The target was the HTH crp-type domain-containing protein from Listeria grayi.

Target sequence: MKMKNNKLKVYKNNQEICETGNFMIVEGMIVRHTSDQLINIIKEGEILFDDAEFLCPIFHYKAKGNVVLLEIGDTFILQSYEMLKKEAEQAVMKKIENKIKIMSLSAEERIKDFFIQVGEEIGIKEDSSCTIPAIFTQEEIAKYTFVTREYLNVILKRFCKVGLLEATRQKWIILFWEKWTEKEMVKNN

Starting binder: MSLFDQLFELFKEMVYMVLEGDEDDEELEEEFEERLEELMEQDDDDPRSIFLAEIIKEVFFED

Predicted starting complex, target first:
């Protein structure tokens, strides 16, 4: 077996990731964020591409859960690599476009948008619900949605009271997922 | 399970074999290689599966 342990990187929960190169995520999740915005979540089986070519030095990367990365060699170039890289770049650009729109939303709408985004990226859809792991603290959610932690708590309690959301120590359950994600804004394109 | 998911599970097992210090287990290595060969007999044009299979070959089996 050829594998060398020095191509593997291991991170603990909430540890900052500052690696040069391209990495496949073997285990765990990586949150790409700015100082005050969640951009996206990179999960198992996906590639954290070296963003030097992306030219976006404002991105920071944080481990959620225990994270294992495998370095992809610098001479390892395939047709699928370029397609996967292009898709990843397009996904990030779409998230940036959406973040520009967030500031026109009400505080409650920003909180809903956060749960919709996380549900779309890492949620497990069963029947009419979407279950997401509780990888963000309420402080982080409040920060990414531009509200106080106290206001967030009021809104989350209201969502739970009216049956839109359930919370446990380990996960959030978004009830009536189709209602949360209604697509009435996308009529024709 | 998709082919990608099956390849990824194999890949994770191989990574953990290395992390746990079991890389000298020739029977386990042969089992992994057989499982890889069986998975690659499936027809799949998903670029993610192709990419992952090439990573497994390069990292674990190529000289």
């Amino acid at each position: 077996m050829k594998m060398k342990n020095n191509k593997l990187k291991v991170y603990k929960n909430n540890q900052e990731i500052c690696e040069t190169g391209n990495f496949m995520i073997v285990e765990g999740m990586i949150v790409r964020h700015t100082s005050d915005q969640l951009i996206n979540i990179i999960k198992e089986g996906e590639i954290l591409f070296d963003d030097a070519e992306f030219l976006c030095p404002i991105f920071h990367y944080k481990a959620k859960g225990n994270v294992v990365l495998l370095e992809i060699g610098d001479t390892f170039i395939l047709q699928s690599y370029e397609m996967l890289k292009k898709e990843a770049e397009q996904a990030v650009m779409k998230k940036i476009e959406n973040k520009i729109k967030i500031m026109s939303l009400s505080a409650e709408e920003r909180i809903k948008d956060f749960f919709i985004q996380v549900g779309e990226e890492i949620g497990i859809k069963e029947d009419s619900s979407c279950t997401i792991p509780a990888i963000f603290t309420q402080e982080e959610i409040a920060k990414y949605t531009f509200v106080t932690r106290e206001y967030l708590n009021v809104i989350l309690k209201r969502f739970c009271k009216v049956g839109l959301l359930e919370a446990t120590r380990q996960k959030w359950i978004i009830l009536f997922w189709e209602k949360w994600t209604e697509k009435e804004m996308v009529k024709n394109n | 399970m998709s082919l990608f998911d099956q390849l990824f599970e194999l890949f994770k097992e191989m990574v953990y074999m290395v992390l746990e210090g079991d890389e000298d287990d020739e029977e386990l290595e042969e089992e992994f290689e057989e499982r890889l060969e069986e998975l690659m007999e499936q027809d799949d044009d998903d670029p993610r599966s192709i990419f992952l299979a090439e990573i497994i070959k390069e990292v674990f089996f190529e000289d």

Every structure and effect here was computed rather than measured, with outcomes drawn from comparing predicted interfaces.

Let's talk about glutamate 62 to glycine, in the binder's tail. It left predicted binding about the same. The glutamate's backbone had hydrogen-bonded to target Lys2, which glycine only grazed, so that bond seemed dispensable. The starting binder remained the template, the best design so far and the basis for the next.

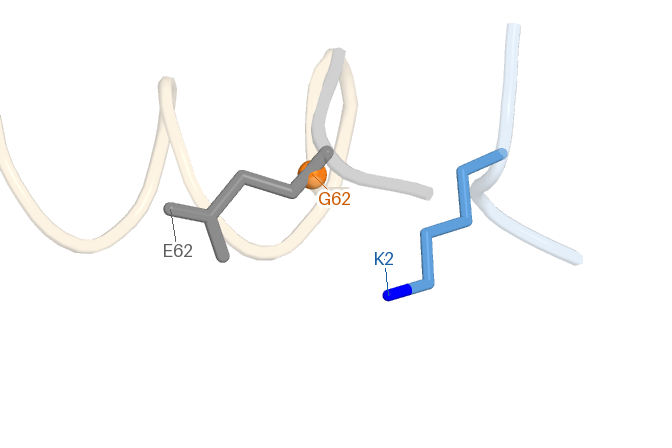
Glutamate 62 to glycine beside Lys2, with the old side chain gray, the new one orange and target residues blue. Each close-up shows one of several predicted models, with close polar atoms joined by dashes; the text counts only contacts that most of the models share.

Computed for phenylalanine 4 to methionine, phenylalanine 11 to histidine and glutamate 62 to leucine: weaker binding. In the first helix, Met4 lost target Gly45, while His11 kept target Met24 but lost Val26 and Leu70. Leu62 made no steady contact. Polar histidine may have suited that greasy patch poorly, though no edit was isolated. The template stayed.

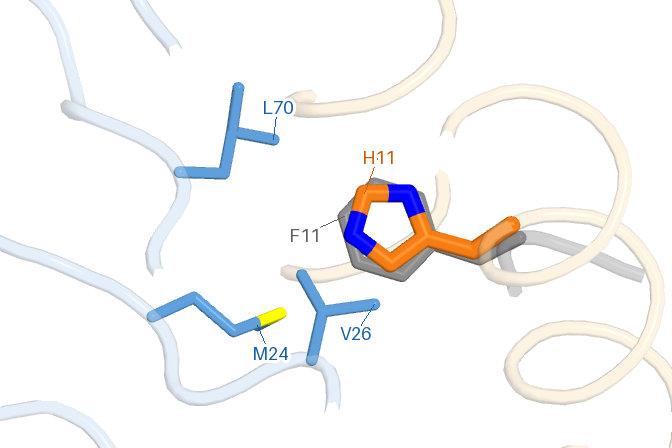
Phenylalanine 11 to histidine, with target Met24, Val26 and Leu70.

Our model estimated that proline 47 to serine, in the third helix, hardly changed binding. Serine gave up proline's packing on target Ser80 and Met83, and binder Phe4 slipped off target Gly45. Those contacts apparently mattered little, and the template stood.

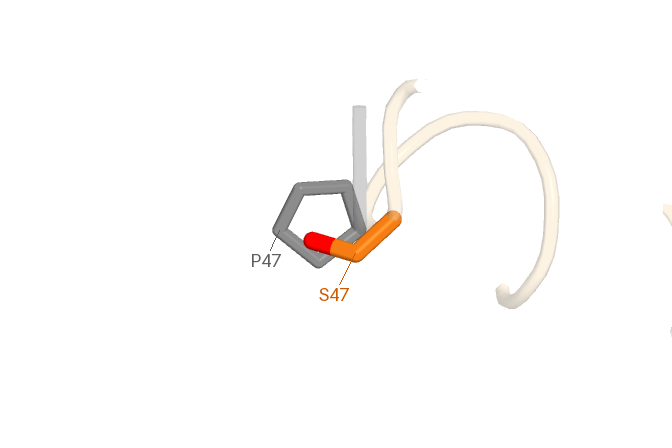
Proline 47 to serine, with the old binder laid onto the new pose and no target residue near enough to draw.

Now take phenylalanine 4 to proline. It hurt predicted binding and was dropped. Proline lost the contact with target Gly45, but so had the previous design, without penalty. Perhaps the aromatic ring also supported the binder's own fold.

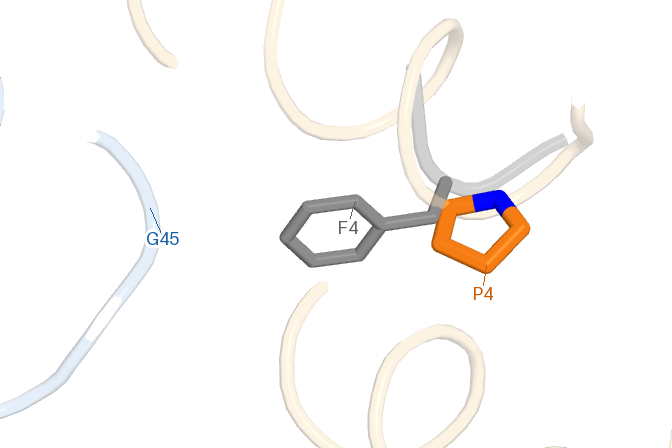
Phenylalanine 4 to proline, with target Gly45.

Computed for lysine 12 to isoleucine, isoleucine 55 to methionine and phenylalanine 60 to leucine: far weaker binding. Ile12 packed on target Val26 but could not replace lysine's salt bridge to Glu44. Met55 traded target Ile72 for Leu70 and Phe76, and Leu60 lost target Met3 and a backbone hydrogen bond to Lys2. The lost charge pair was one plausible cause among several. None of these edits was kept.

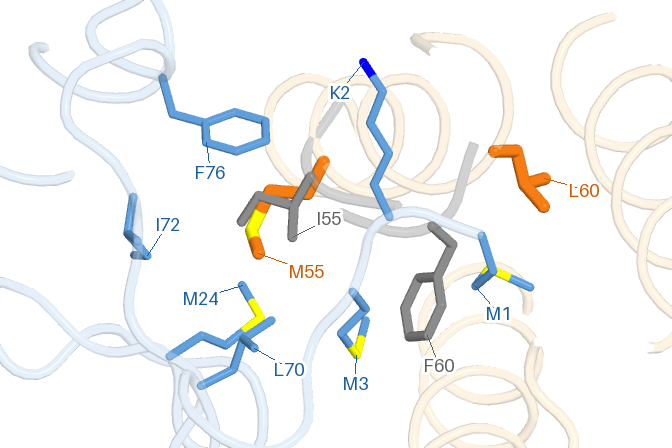
Isoleucine 55 to methionine and phenylalanine 60 to leucine, with target Met1, Lys2, Met3, Met24, Leu70, Ile72 and Phe76.

By our model's estimate, leucine 19 to methionine with arginine 48 to lysine left binding much as it was. Met19 covered target Leu8 and Val68 as leucine had, and Lys48, like arginine, only brushed target Leu84. Similar chemistry gave similar contacts, and the template held.

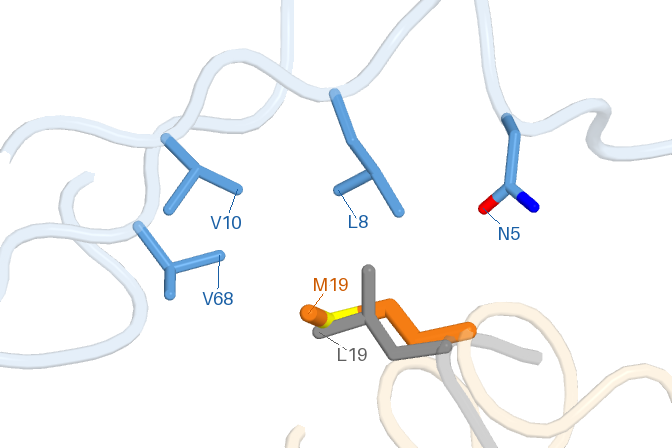
Leucine 19 to methionine, with target Asn5, Leu8, Val10 and Val68.

Consider phenylalanine 11 to leucine with glutamate 54 to phenylalanine. The pair helped predicted binding and became the template. Leu11 stayed hydrophobic but touched only target Leu70, giving up Met24 and Val26. In the third helix, Phe54 packed on target Leu78 as glutamate had, and a ring plausibly suited that oily neighbor better than a charge. Neither edit could claim the credit alone.

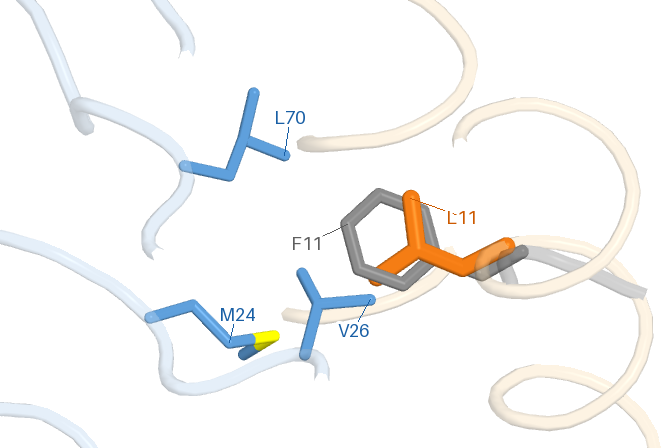
Phenylalanine 11 to leucine, with target Met24, Val26 and Leu70.

Computed for methionine 14 to isoleucine with phenylalanine 54 to proline: essentially unaltered binding. Ile14 still packed on target Met1. Pro54 left target Leu78 and merely skimmed Phe76, while binder Glu58 gained a hydrogen bond to target Thr75. Either that compensated or the ring was never essential. The template kept Met14 and Phe54.

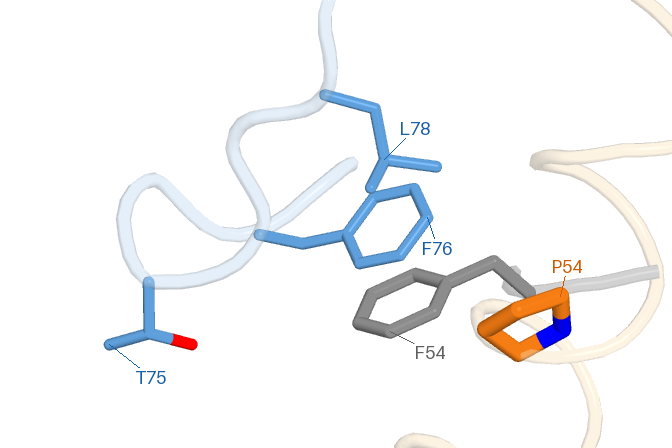
Phenylalanine 54 to proline, with target Thr75, Phe76 and Leu78.

Our model put phenylalanine 60 to tryptophan with glutamate 62 to lysine about level with the template, which stayed. Trp60 held target Met3 but lost Met1 and the backbone bond to Lys2, and Lys62 found no steady partner. This end of the binder seemed forgiving.

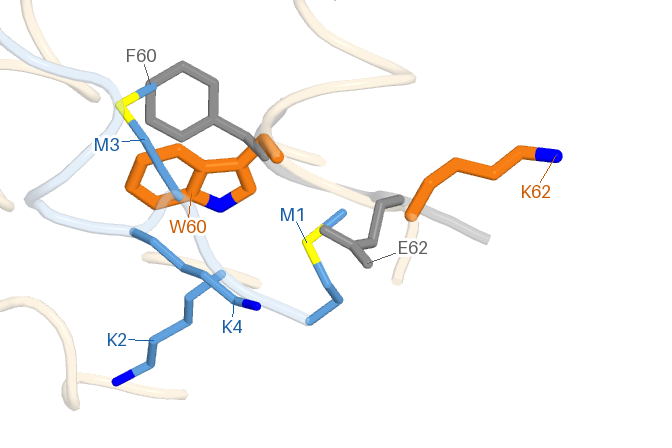
Phenylalanine 60 to tryptophan and glutamate 62 to lysine, with target Met1, Lys2, Met3 and Lys4.

Let's turn to glutamate 29 to valine, in the second helix. It made no real difference to predicted binding and was not adopted here. Valine lost the hydrogen bond to the backbone of target Met1 but still packed on that residue, which apparently sufficed.

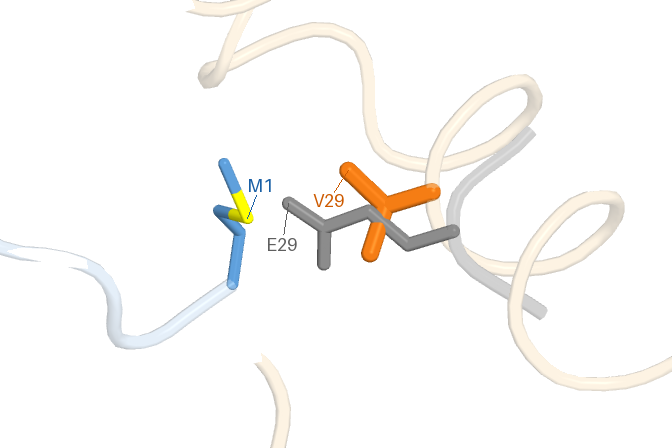
Glutamate 29 to valine, with target Met1.

Computed for phenylalanine 8 to tryptophan, arginine 48 to isoleucine and glutamate 58 to leucine: weaker binding. Trp8 added target Met24 to its contacts with Val26, Glu44 and Gly45. Ile48 gained target Met83 but lost the salt bridge arginine made to Glu87 in this template, and Leu58 had no stable contact. Binder Phe51 also lost target Met24 and Ile72, so the larger ring may have crowded its neighbors, though the edits could not be separated. The template remained.

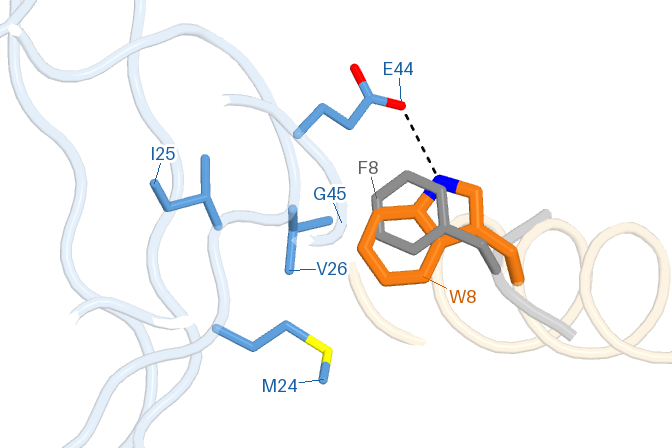
Phenylalanine 8 to tryptophan, with target Met24, Ile25, Val26, Glu44 and Gly45.

Our model estimated that phenylalanine 60 to tryptophan with glutamate 62 to aspartate scarcely changed binding. Trp60 again kept only target Met3, and Asp62 grazed target Met1. Charge at position 62 seemed unimportant, and the template was unchanged.

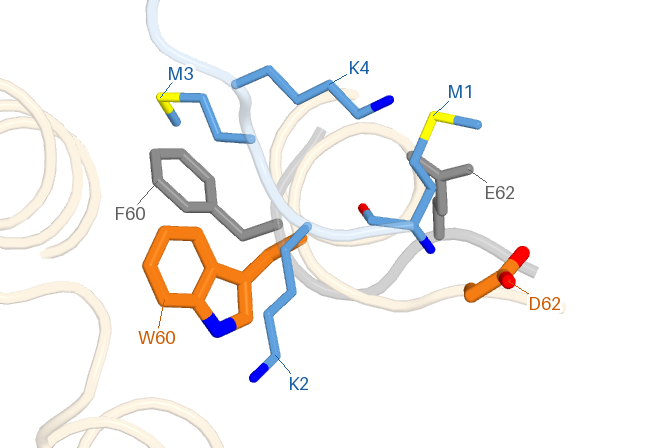
Phenylalanine 60 to tryptophan and glutamate 62 to aspartate, with target Met1, Lys2, Met3 and Lys4.

Let's talk about glutamate 23 to aspartate, glutamate 29 to valine and valine 59 to threonine. Together they helped predicted binding and formed the new template. Asp23, in a loop, came just within reach of target Met1, where Val29 again packed without a hydrogen bond. Thr59, shaped much like valine, kept target Met3 and added Leu70. Since Val29 alone had been neutral, the gain probably involved the other edits, but these small contact changes did not settle it.

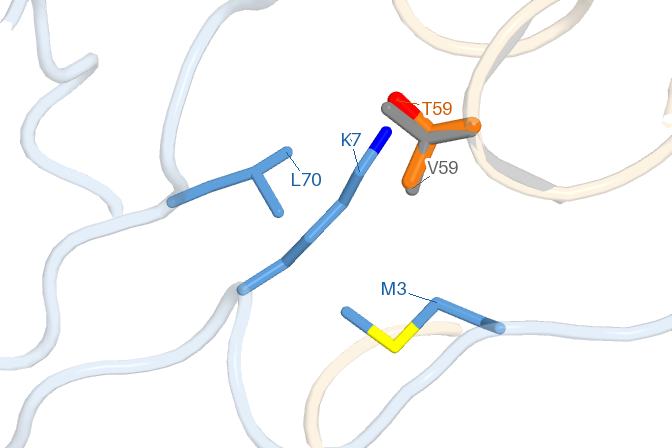
Valine 59 to threonine, with target Met3, Lys7 and Leu70.

Computed for lysine 12 to asparagine with phenylalanine 61 to histidine: weaker binding, so both were discarded. Asn12 still packed on target Val26 and hydrogen-bonded to its backbone, but the salt bridge to Glu44 was gone. His61 added a backbone bond to target Lys2. Both designs that removed Lys12 had now suffered, suggesting that its charge mattered, although it was never edited alone.

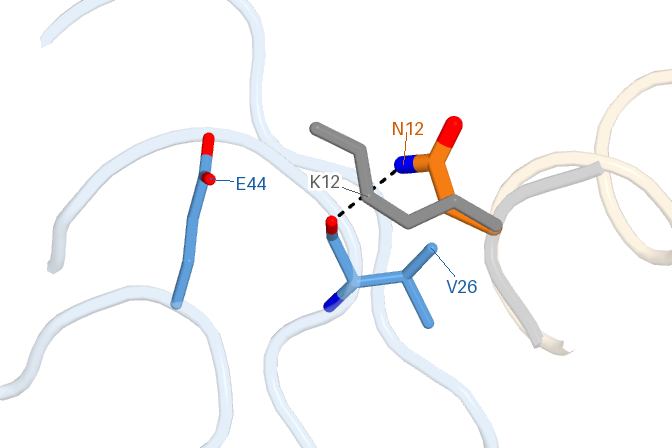
Lysine 12 to asparagine, with target Val26 and Glu44.

In our model, glutamate 58 to glutamine left binding roughly unchanged. Glutamate had no steady partner in this template, and glutamine only brushed target Asp74 and Thr75, probably too lightly to count. The template stood.

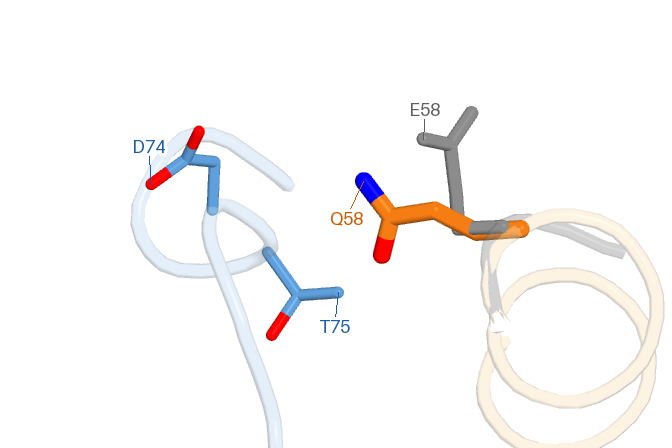
Glutamate 58 to glutamine, with target Asp74 and Thr75.

Take isoleucine 55 to leucine. It helped predicted binding and was kept. In the template, isoleucine had packed only on target Ile72, whereas leucine also reached Met24 and Leu70. Binder Phe51 gained a backbone hydrogen bond to target Ser80, while binder Leu52 lost target Met24. Moving the branch along the side chain seemingly improved the fit to this hydrophobic patch. Methionine had also reached Met24 and Leu70, but without Ile72 and alongside other edits.

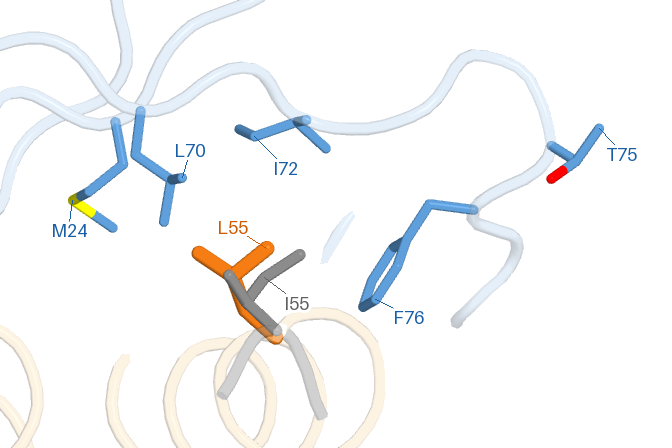
Isoleucine 55 to leucine, with target Met24, Leu70, Ile72, Thr75 and Phe76.

That design was the best overall, carrying Leu11, Asp23, Val29, Phe54, Leu55 and Thr59. Its interface was confidently modelled, and it was predicted to bind far better than the starting binder.

Final binder: MSLFDQLFELLKEMVYMVLEGDDDDEELVEEFEERLEELMEQDDDDPRSIFLAFLIKETFFED

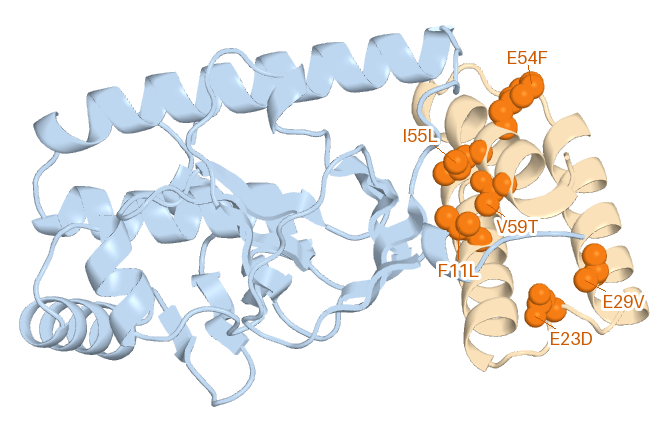
The final complex, target pale blue and binder pale orange, with side chains that differ from the start as orange spheres.

So what did this target want? The predictions favored a mainly hydrophobic face on the binder's first and third helices. Phe51 and Leu55 covered the target patch around Met24 and Ile72, with Thr59 against Met3 and Leu70, and Phe54 against Leu78. In the first helix, Phe8, Val15, Val18 and Leu19 lay across the target's Val26, Leu8 and nearby residues. Two polar links accompanied that packing, binder Lys12 to target Glu44 and binder Tyr16 to target Glu27.

The predictions also favored keeping phenylalanine at binder position 4 and a modest hydrophobic side chain at 11, while positions 29, 47 and 62 tolerated change. They argued against proline at 4 and, less directly because those edits came in groups, against histidine at 11, tryptophan at 8 and losing the positive charge at 12.